Interviewer: A tyrosine on a helix, with a loop tryptophan nearby, marks this site on a nucleoside 2-deoxyribosyltransferase-like protein from Xylariales.

The target is: MSISTSLAERGISTSRCQTIRAPSREPSRGVKTVFLAGTTMSTDDGDWRERLGELLADQPLTLYNPLRPDWDSTWREDISFEPYREQVEWELDRQETADMVVVYFHPASKAPISLLEFGLCARTGKATVVCPEGYWKRGNVQIVCRRYGIEMVNDVHALEEIIVRKLLGGVGPSS

The starting minibinder is: SAFRERLRNMSDRELQDILEFMEDMMEDMREEAEEEGGDEEFRYEYAKLQVIYEIFKEEKDRREEQ

A model of the two together, with the target as the first chain:
Amino acid sequence: MSISTSLAERGISTSRCQTIRAPSREPSRGVKTVFLAGTTMSTDDGDWRERLGELLADQPLTLYNPLRPDWDSTWREDISFEPYREQVEWELDRQETADMVVVYFHPASKAPISLLEFGLCARTGKATVVCPEGYWKRGNVQIVCRRYGIEMVNDVHALEEIIVRKLLGGVGPSS
Amino acid sequence: SAFRERLRNMSDRELQDILEFMEDMMEDMREEAEEEGGDEEFRYEYAKLQVIYEIFKEEKDRREEQ
Repeated sequence: MSISTSLAERGISTSRCQTIRAPSREPSRGVKTVFLAGTTMSTDDGDWRERLGELLADQPLTLYNPLRPDWDSTWREDISFEPYREQVEWELDRQETADMVVVYFHPASKAPISLLEFGLCARTGKATVVCPEGYWKRGNVQIVCRRYGIEMVNDVHALEEIIVRKLLGGVGPSS
Repeated sequence: SAFRERLRNMSDRELQDILEFMEDMMEDMREEAEEEGGDEEFRYEYAKLQVIYEIFKEEKDRREEQ
């Protein structure tokens, strides 16, 4: 059977969501960019960043995912090790340039880097927070969100709606 | 870089506040990060936080040499 033109539809290839993982420097091709900050999940509870990517698969967005598939666990014992610096600089630069920074605070985690990243972006107008009940600093996160008008939700599905509305809202077919 | 430009433009007050925040956070994490049986993800985040601290500290040191 030779009608296997990859089965890719022309319309899908131009609006497919791009995910750029650290430390890739490929250029973004989405209309808007979203940095996925937050808890790094190592349990079978699921990968919230991958789930969000699936929910947004048909949107013309670029997602910056800091989780590296090639991370070597032996690196975490030496803070002078170049991959740590490379990772941190990749993350900070993309957080600064992204159109939105999502910060996900899973209740099973302390997420100190996420708290720092939230503090760095809270006044920029770019933050959106997922912070279910049980997160140890939820009260502090709530106060900051209220102070700066940051939307705070309890799950990834609610986040999909916010991202589409805030970054792509009002973008419809026009004649 | 965009972050390096932002870091350079931070006020001395903001830079110092962020450094102190990270110092407090690292101190809170030190006991758990040094304990056997600690979460590998927690130790990873502790190491990354130390690197972030170094980046901010480099900017503070640069200003003190001006």

How should we read its mutants?

Designer: Structures and binding effects alike are a prediction model's best guesses, not measurements. Each mutant is compared with the parent, the best design so far. Swaps are in the binder, and the partners I name are the target's.

Interviewer: What do F3W, F21A, E45N and V51I do?

Designer: They are predicted to impair binding. On the third helix, Ile51 adds Ile79 to valine's partners, Tyr84, Arg85 and Val88. But Ala21, on the second, gives up Leu116, and that lost hydrophobic cover may outweigh the gain.

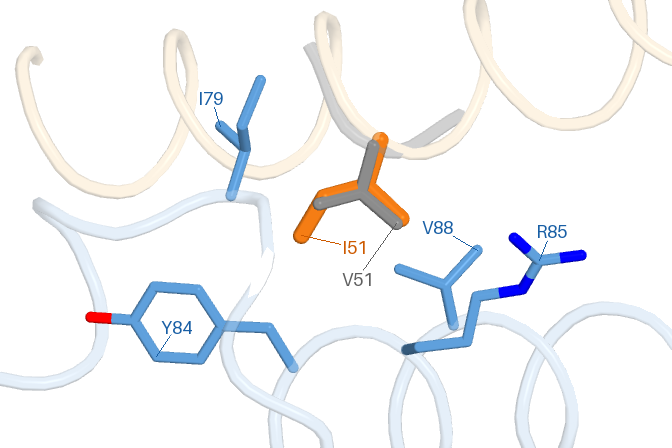
V51I beside target Ile79, Tyr84, Arg85 and Val88, with the old side chain gray, the new orange and target residues blue. In every panel, a dashed line is a polar contact in that particular model; a bond that most other predictions lack is treated as absent in the text.

Interviewer: And F3I, E40D, E41T and I55Y?

Designer: That mutant ranks lower. On the first helix, Ile3 keeps Leu92 but shifts its packing from Asp93 to Glu96. Thr41 loses glutamate's hydrogen bonds to the Met41–Ser42 loop, perhaps for lack of reach.

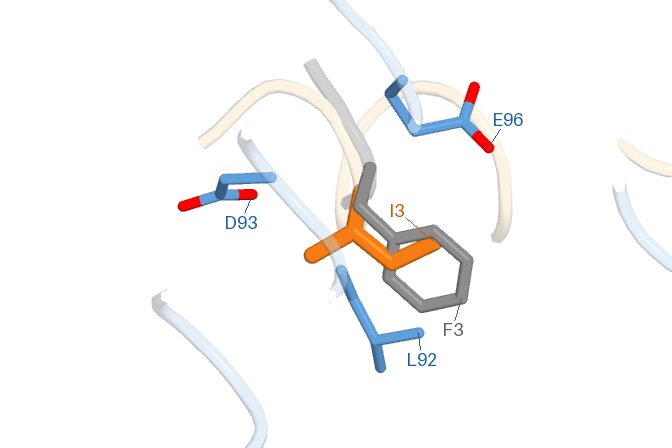
F3I with target Leu92, Asp93 and Glu96.

Interviewer: What about Y44W, A47E, V51A and I55F, along the third helix?

Designer: Predicted binding is greatly reduced. Trp44 and Glu47 trade packing on Tyr84 for Arg76, while little Ala51 lets go of Arg85 and Val88. The patch around Tyr84 probably ends up poorly covered.

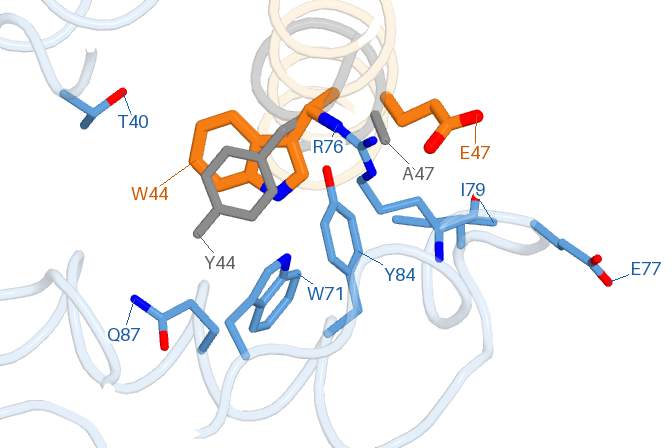
Y44W and A47E near target Trp71, Arg76 and Tyr84.

Interviewer: Suppose we take A2P, M22A and A47I?

Designer: Binding is predicted to improve, so this becomes the parent. Pro2, a natural fit at a helix's start, adds Asp93 and Thr97 to alanine's Glu96 contact. Ile47 keeps Tyr84 and reaches Glu77. Either might offset Ala22's retreat from Leu116.

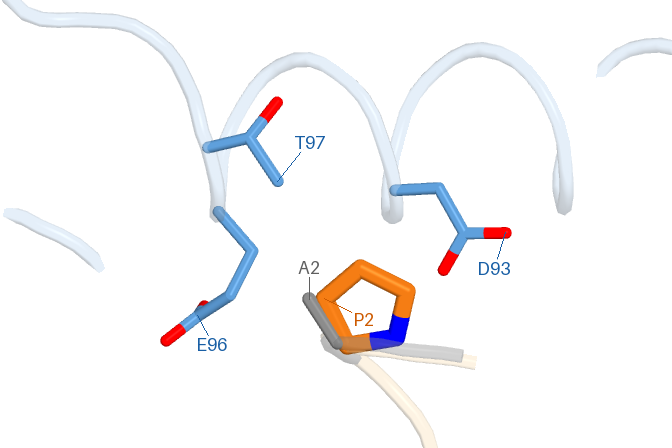
A2P against target Asp93, Glu96 and Thr97.

Interviewer: From there, I18T, Y44E and E45D?

Designer: They are predicted to be neutral. Thr18 largely leaves Leu116 and Leu120, while Asp45 retains Pro112 and Ile113. Glu44 still lies against Trp71 and Tyr84 and hydrogen-bonds to the tryptophan, suggesting a ring is not essential there.

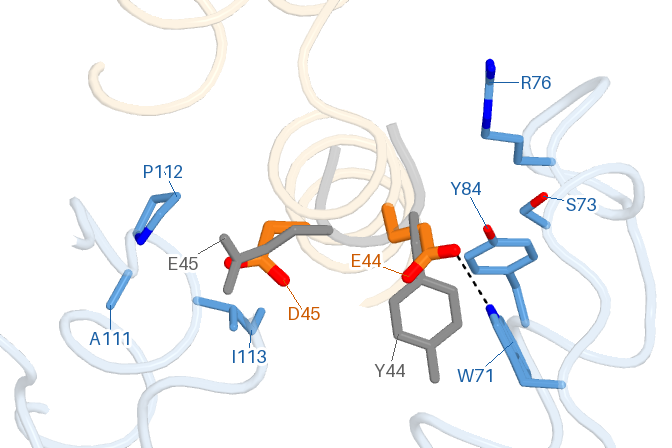
Y44E and E45D with target Trp71, Tyr84, Pro112 and Ile113.

Interviewer: How do R6E, A22L and V51L fare?

Designer: They rank far lower. Arg6 forms a salt bridge with Glu96 and a hydrogen bond to Leu120's backbone. Glutamate loses both and puts like charges together, the likeliest cause. Leu51 keeps valine's partners, and Leu22 regains Leu116.

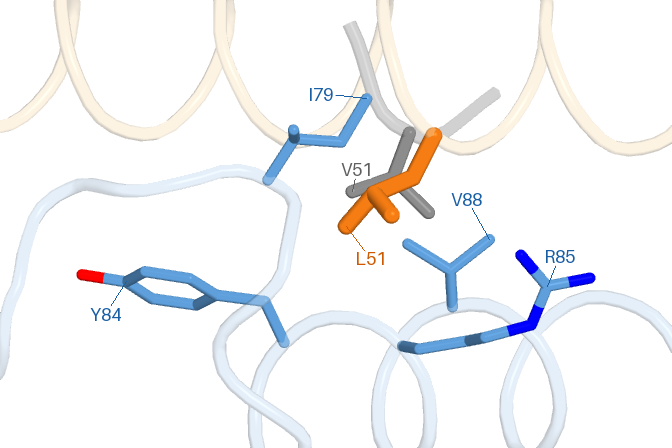
V51L among target Ile79, Tyr84, Arg85 and Val88.

Interviewer: And S1G, E45D and I55M?

Designer: The mutant is predicted to bind worse. Without serine's hydroxyl, the binder's first residue loses its hydrogen bond to Asp93. Asp45 slips off Pro112, and Met55's new packing on Glu89 and Leu92 apparently cannot compensate.

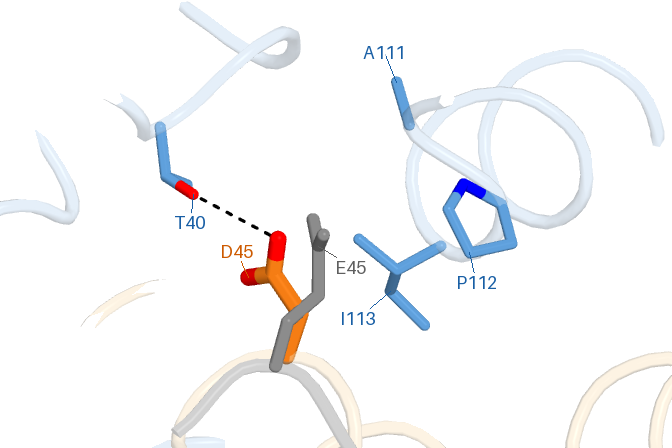
E45D near target Pro112 and Ile113.

Interviewer: What comes of E41D, L49M, Q50N and I52F?

Designer: Predicted binding is essentially unchanged. Met49 spreads from Ile113 to Pro112 and Leu116, and Phe52 adds Leu92. The shorter Asp41 drops the hydrogen bond to Ser42's backbone, so gains and losses may cancel.

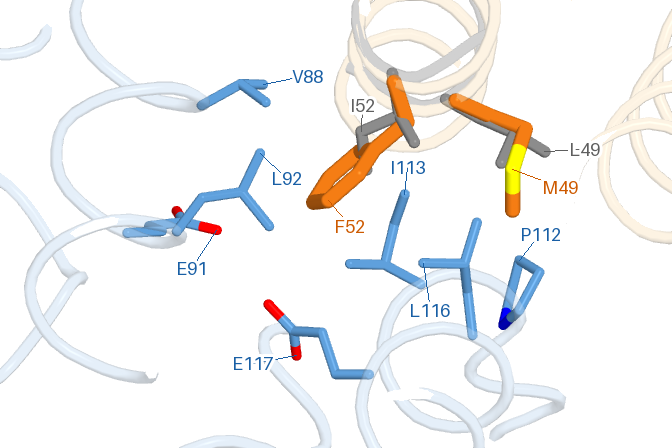
I52F and L49M against target Leu92, Pro112, Ile113 and Leu116.

Interviewer: Take P2Q, E41Q and Y44W.

Designer: Together they are predicted to be deleterious. Gln2 loses Asp93, as does the binder's neighboring Phe3, which may loosen the first helix. Gln41 hydrogen-bonds to Thr40 instead of Ser42, and the larger Trp44 finds no new partners.

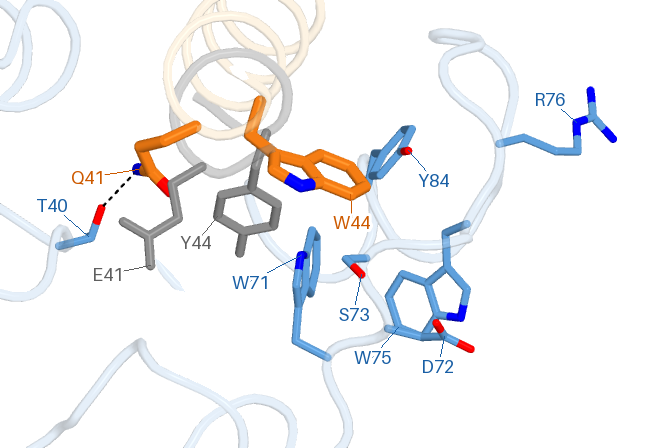
Y44W and E41Q near target Thr40, Trp71 and Tyr84.

Interviewer: What about K48R, L49K and I52L?

Designer: They rank lower. Arg48 keeps lysine's salt bridge to Glu91 and adds Glu117, but leaves Gln87 and Ile113. Leu52 trades Val88 and Ile113 for Leu92 and Leu120. Lys49 brings charge against Ile113 and Leu116, plausibly a poor match.

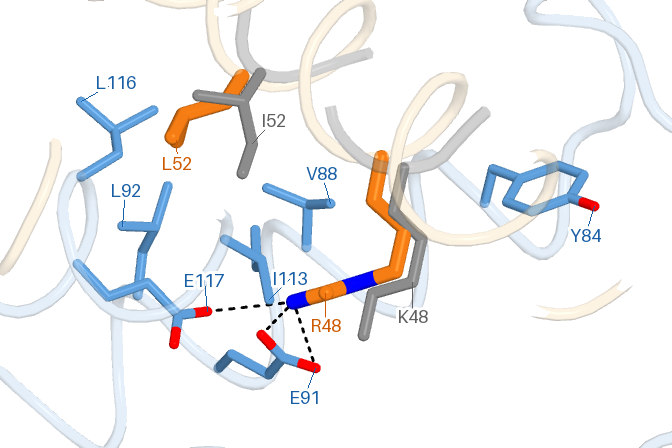
K48R and I52L with target Val88, Glu91, Ile113 and Glu117.

Interviewer: And P2R, F3R and Y44I?

Designer: Binding is predicted to be much worse. Arg3 pairs with Glu89 and Asp93 but abandons Leu92, Arg2 hardly meets the target, and the binder's Ser1 and Arg6 lose their polar links. Charge pairing seems not to replace a well-seated helix.

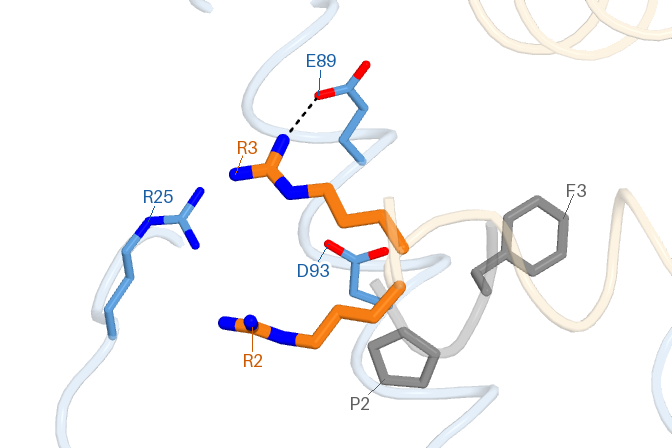
F3R and P2R near target Glu89 and Asp93, with the old binder laid onto the new pose.

Interviewer: How about M25L, Y44M and E45D?

Designer: This ranks level with the parent. On the second helix, Leu25 exchanges Pro112 and Trp136 for Leu115 and Leu116, while the binder's Met29 picks up Trp136. Met44 holds Trp71 but not Tyr84. The hydrophobic contact looks mostly redistributed.

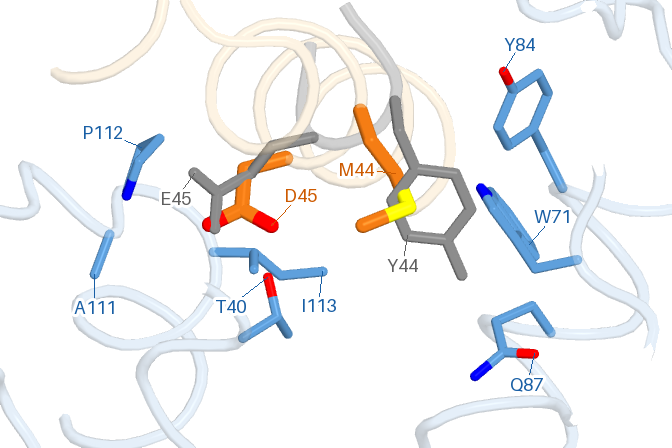
E45D and Y44M near target Trp71, Tyr84, Pro112 and Ile113.

Interviewer: What do F3H, F21L, E45K and L49F do?

Designer: Predicted binding is reduced. His3 keeps phenylalanine's partners and hydrogen-bonds to Glu89. Lys45 pairs with Glu117 but leaves Pro112, and Leu21 loses Leu115. Again, added polar links may not repay lost packing.

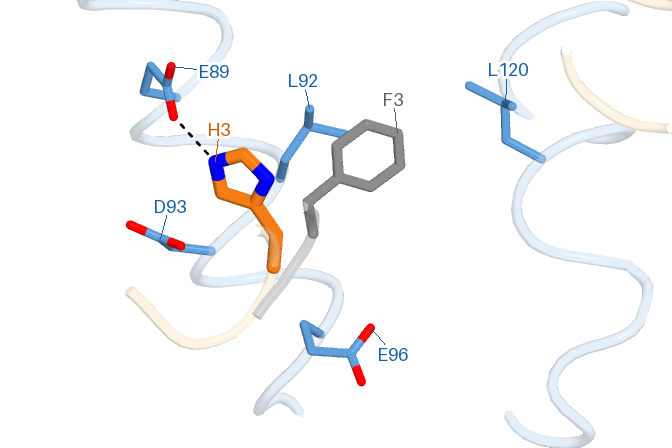
F3H beside target Glu89, Leu92 and Asp93.

Interviewer: And E41P, I47G and I55V?

Designer: They are predicted to impair binding. Pro41 leaves the Met41–Ser42 loop, while Gly47 loses Glu77 and merely grazes Tyr84. Glycine may also destabilize the third helix.

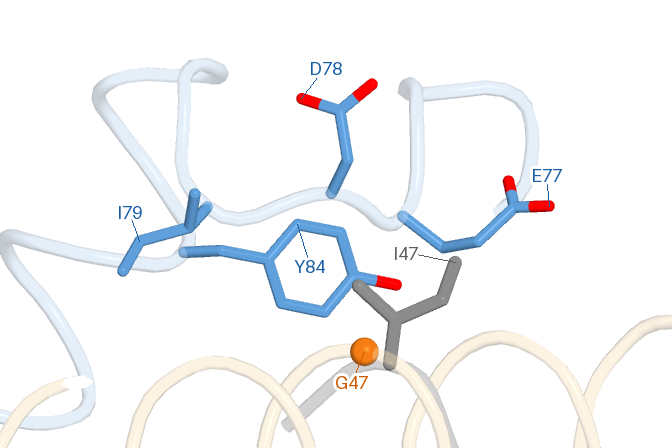
I47G near target Glu77 and Tyr84.

Interviewer: Consider R4Y, R43K, E45D and I52V.

Designer: This ranks higher and becomes the parent. Where arginine only brushed Asp93, Tyr4 hydrogen-bonds to Arg85 and Glu89. Asp45 gains a hydrogen bond to Thr40, while Lys43 loses the Glu77 salt bridge and Val52 releases Val88. Tyr4 is a plausible contributor, since E45D also appears in unimproved mutants, but nothing isolates it.

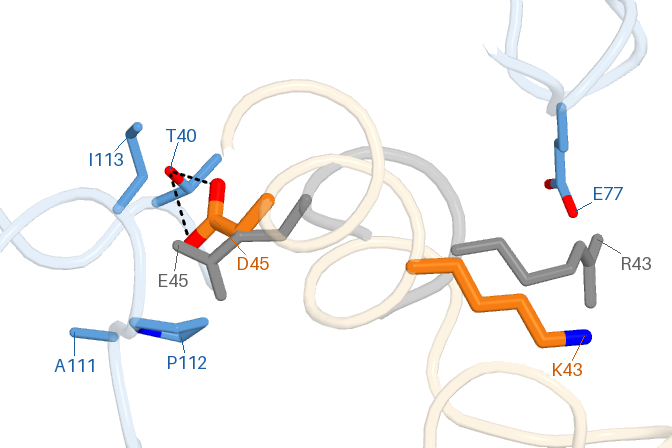
E45D and R43K with target Thr40, Glu77, Pro112 and Ile113.

Interviewer: On that parent, Y4D, K43Y and K48W?

Designer: The mutant is predicted to bind worse. Asp4 forfeits both of tyrosine's hydrogen bonds. Trp48 reaches Leu116 and Glu117 but leaves Tyr84, and being uncharged it offers Glu91 only a hydrogen bond. Either loss could matter.

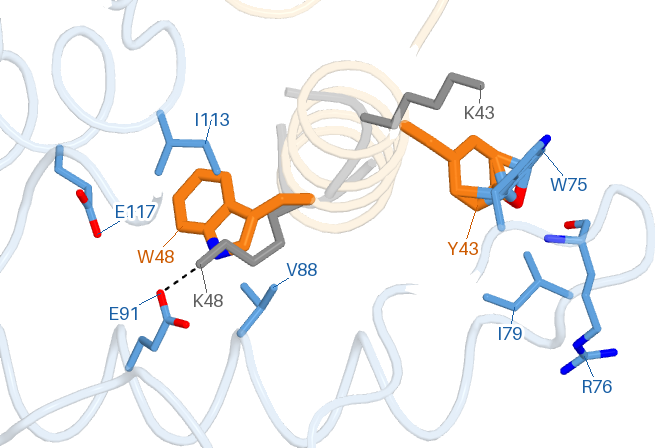
K48W and K43Y near target Trp75, Val88, Glu91 and Glu117.

Interviewer: What about R6L, Y44R and L49I?

Designer: They are predicted to be deleterious. Leu6 still touches Glu96 but cannot form arginine's salt bridge or its bond to Leu120, so like-charge repulsion may not be glutamate's only problem there. Arg44 loses Tyr84, while Ile49 adds Pro112 and Ile113.

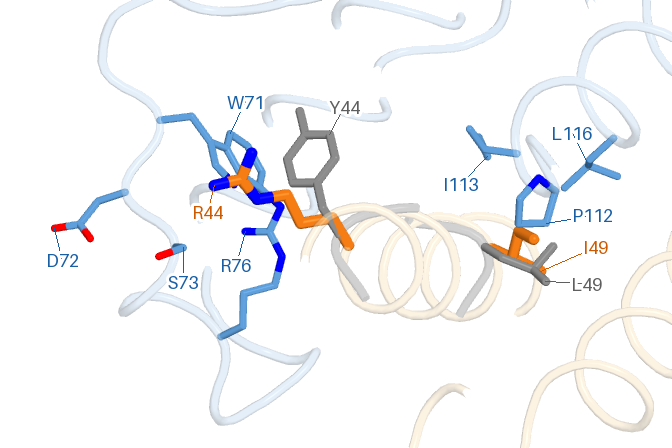
Y44R and L49I with target Trp71, Pro112, Ile113 and Leu116.

Interviewer: And F3Y, E54R, I55Y and E58A?

Designer: Predicted binding falls sharply. Tyr3 keeps the same partners, but Arg54 leaves Ile79, Ala58 loses the Arg85 salt bridge, and the binder's Tyr4 lets go of Arg85 too. Stripping that arginine's partners seems costly, despite Tyr55's hydrogen bond to Glu89.

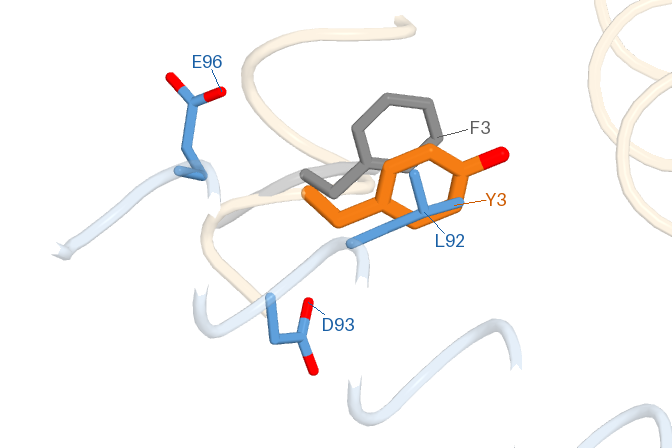
F3Y against target Leu92, Asp93 and Glu96.

Interviewer: Which design comes out best?

Designer: The one carrying A2P, R4Y, M22A, R43K, E45D, A47I and I52V, which is predicted to bind better than the start.

Its sequence is: SPFYERLRNMSDRELQDILEFAEDMMEDMREEAEEEGGDEEFKYDYIKLQVVYEIFKEEKDRREEQ

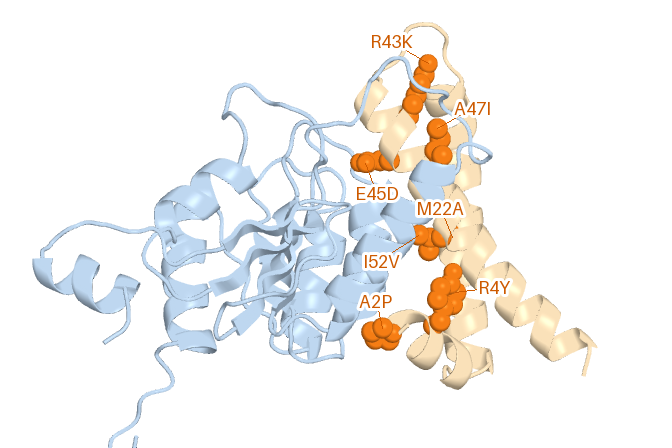
The final complex, with the target pale blue, the binder pale orange and changed side chains as orange spheres.

Interviewer: So what does this target want?

Designer: Swaps come in groups, so individual preferences are inferences. The predictions favor a hydrophobic core: binder Ile47 and Val51 against Tyr84, and Phe21, Met25 and Val52 over the Pro112–Leu116 stretch. On the first helix, they favor Pro2 and Phe3 seated at Asp93, with Ser1 and Tyr4 supplying hydrogen bonds.

They also favor matched charges, with binder Arg6 at Glu96, Lys48 at Glu91 and Glu58 at Arg85, and acids at binder positions 41 and 45 beside the Thr40–Ser42 loop. Position 44 tolerates glutamate or methionine as well as tyrosine. They argue against an acid facing Glu96, against thinning the cover on Tyr84, and against trading hydrophobic packing for extra salt bridges.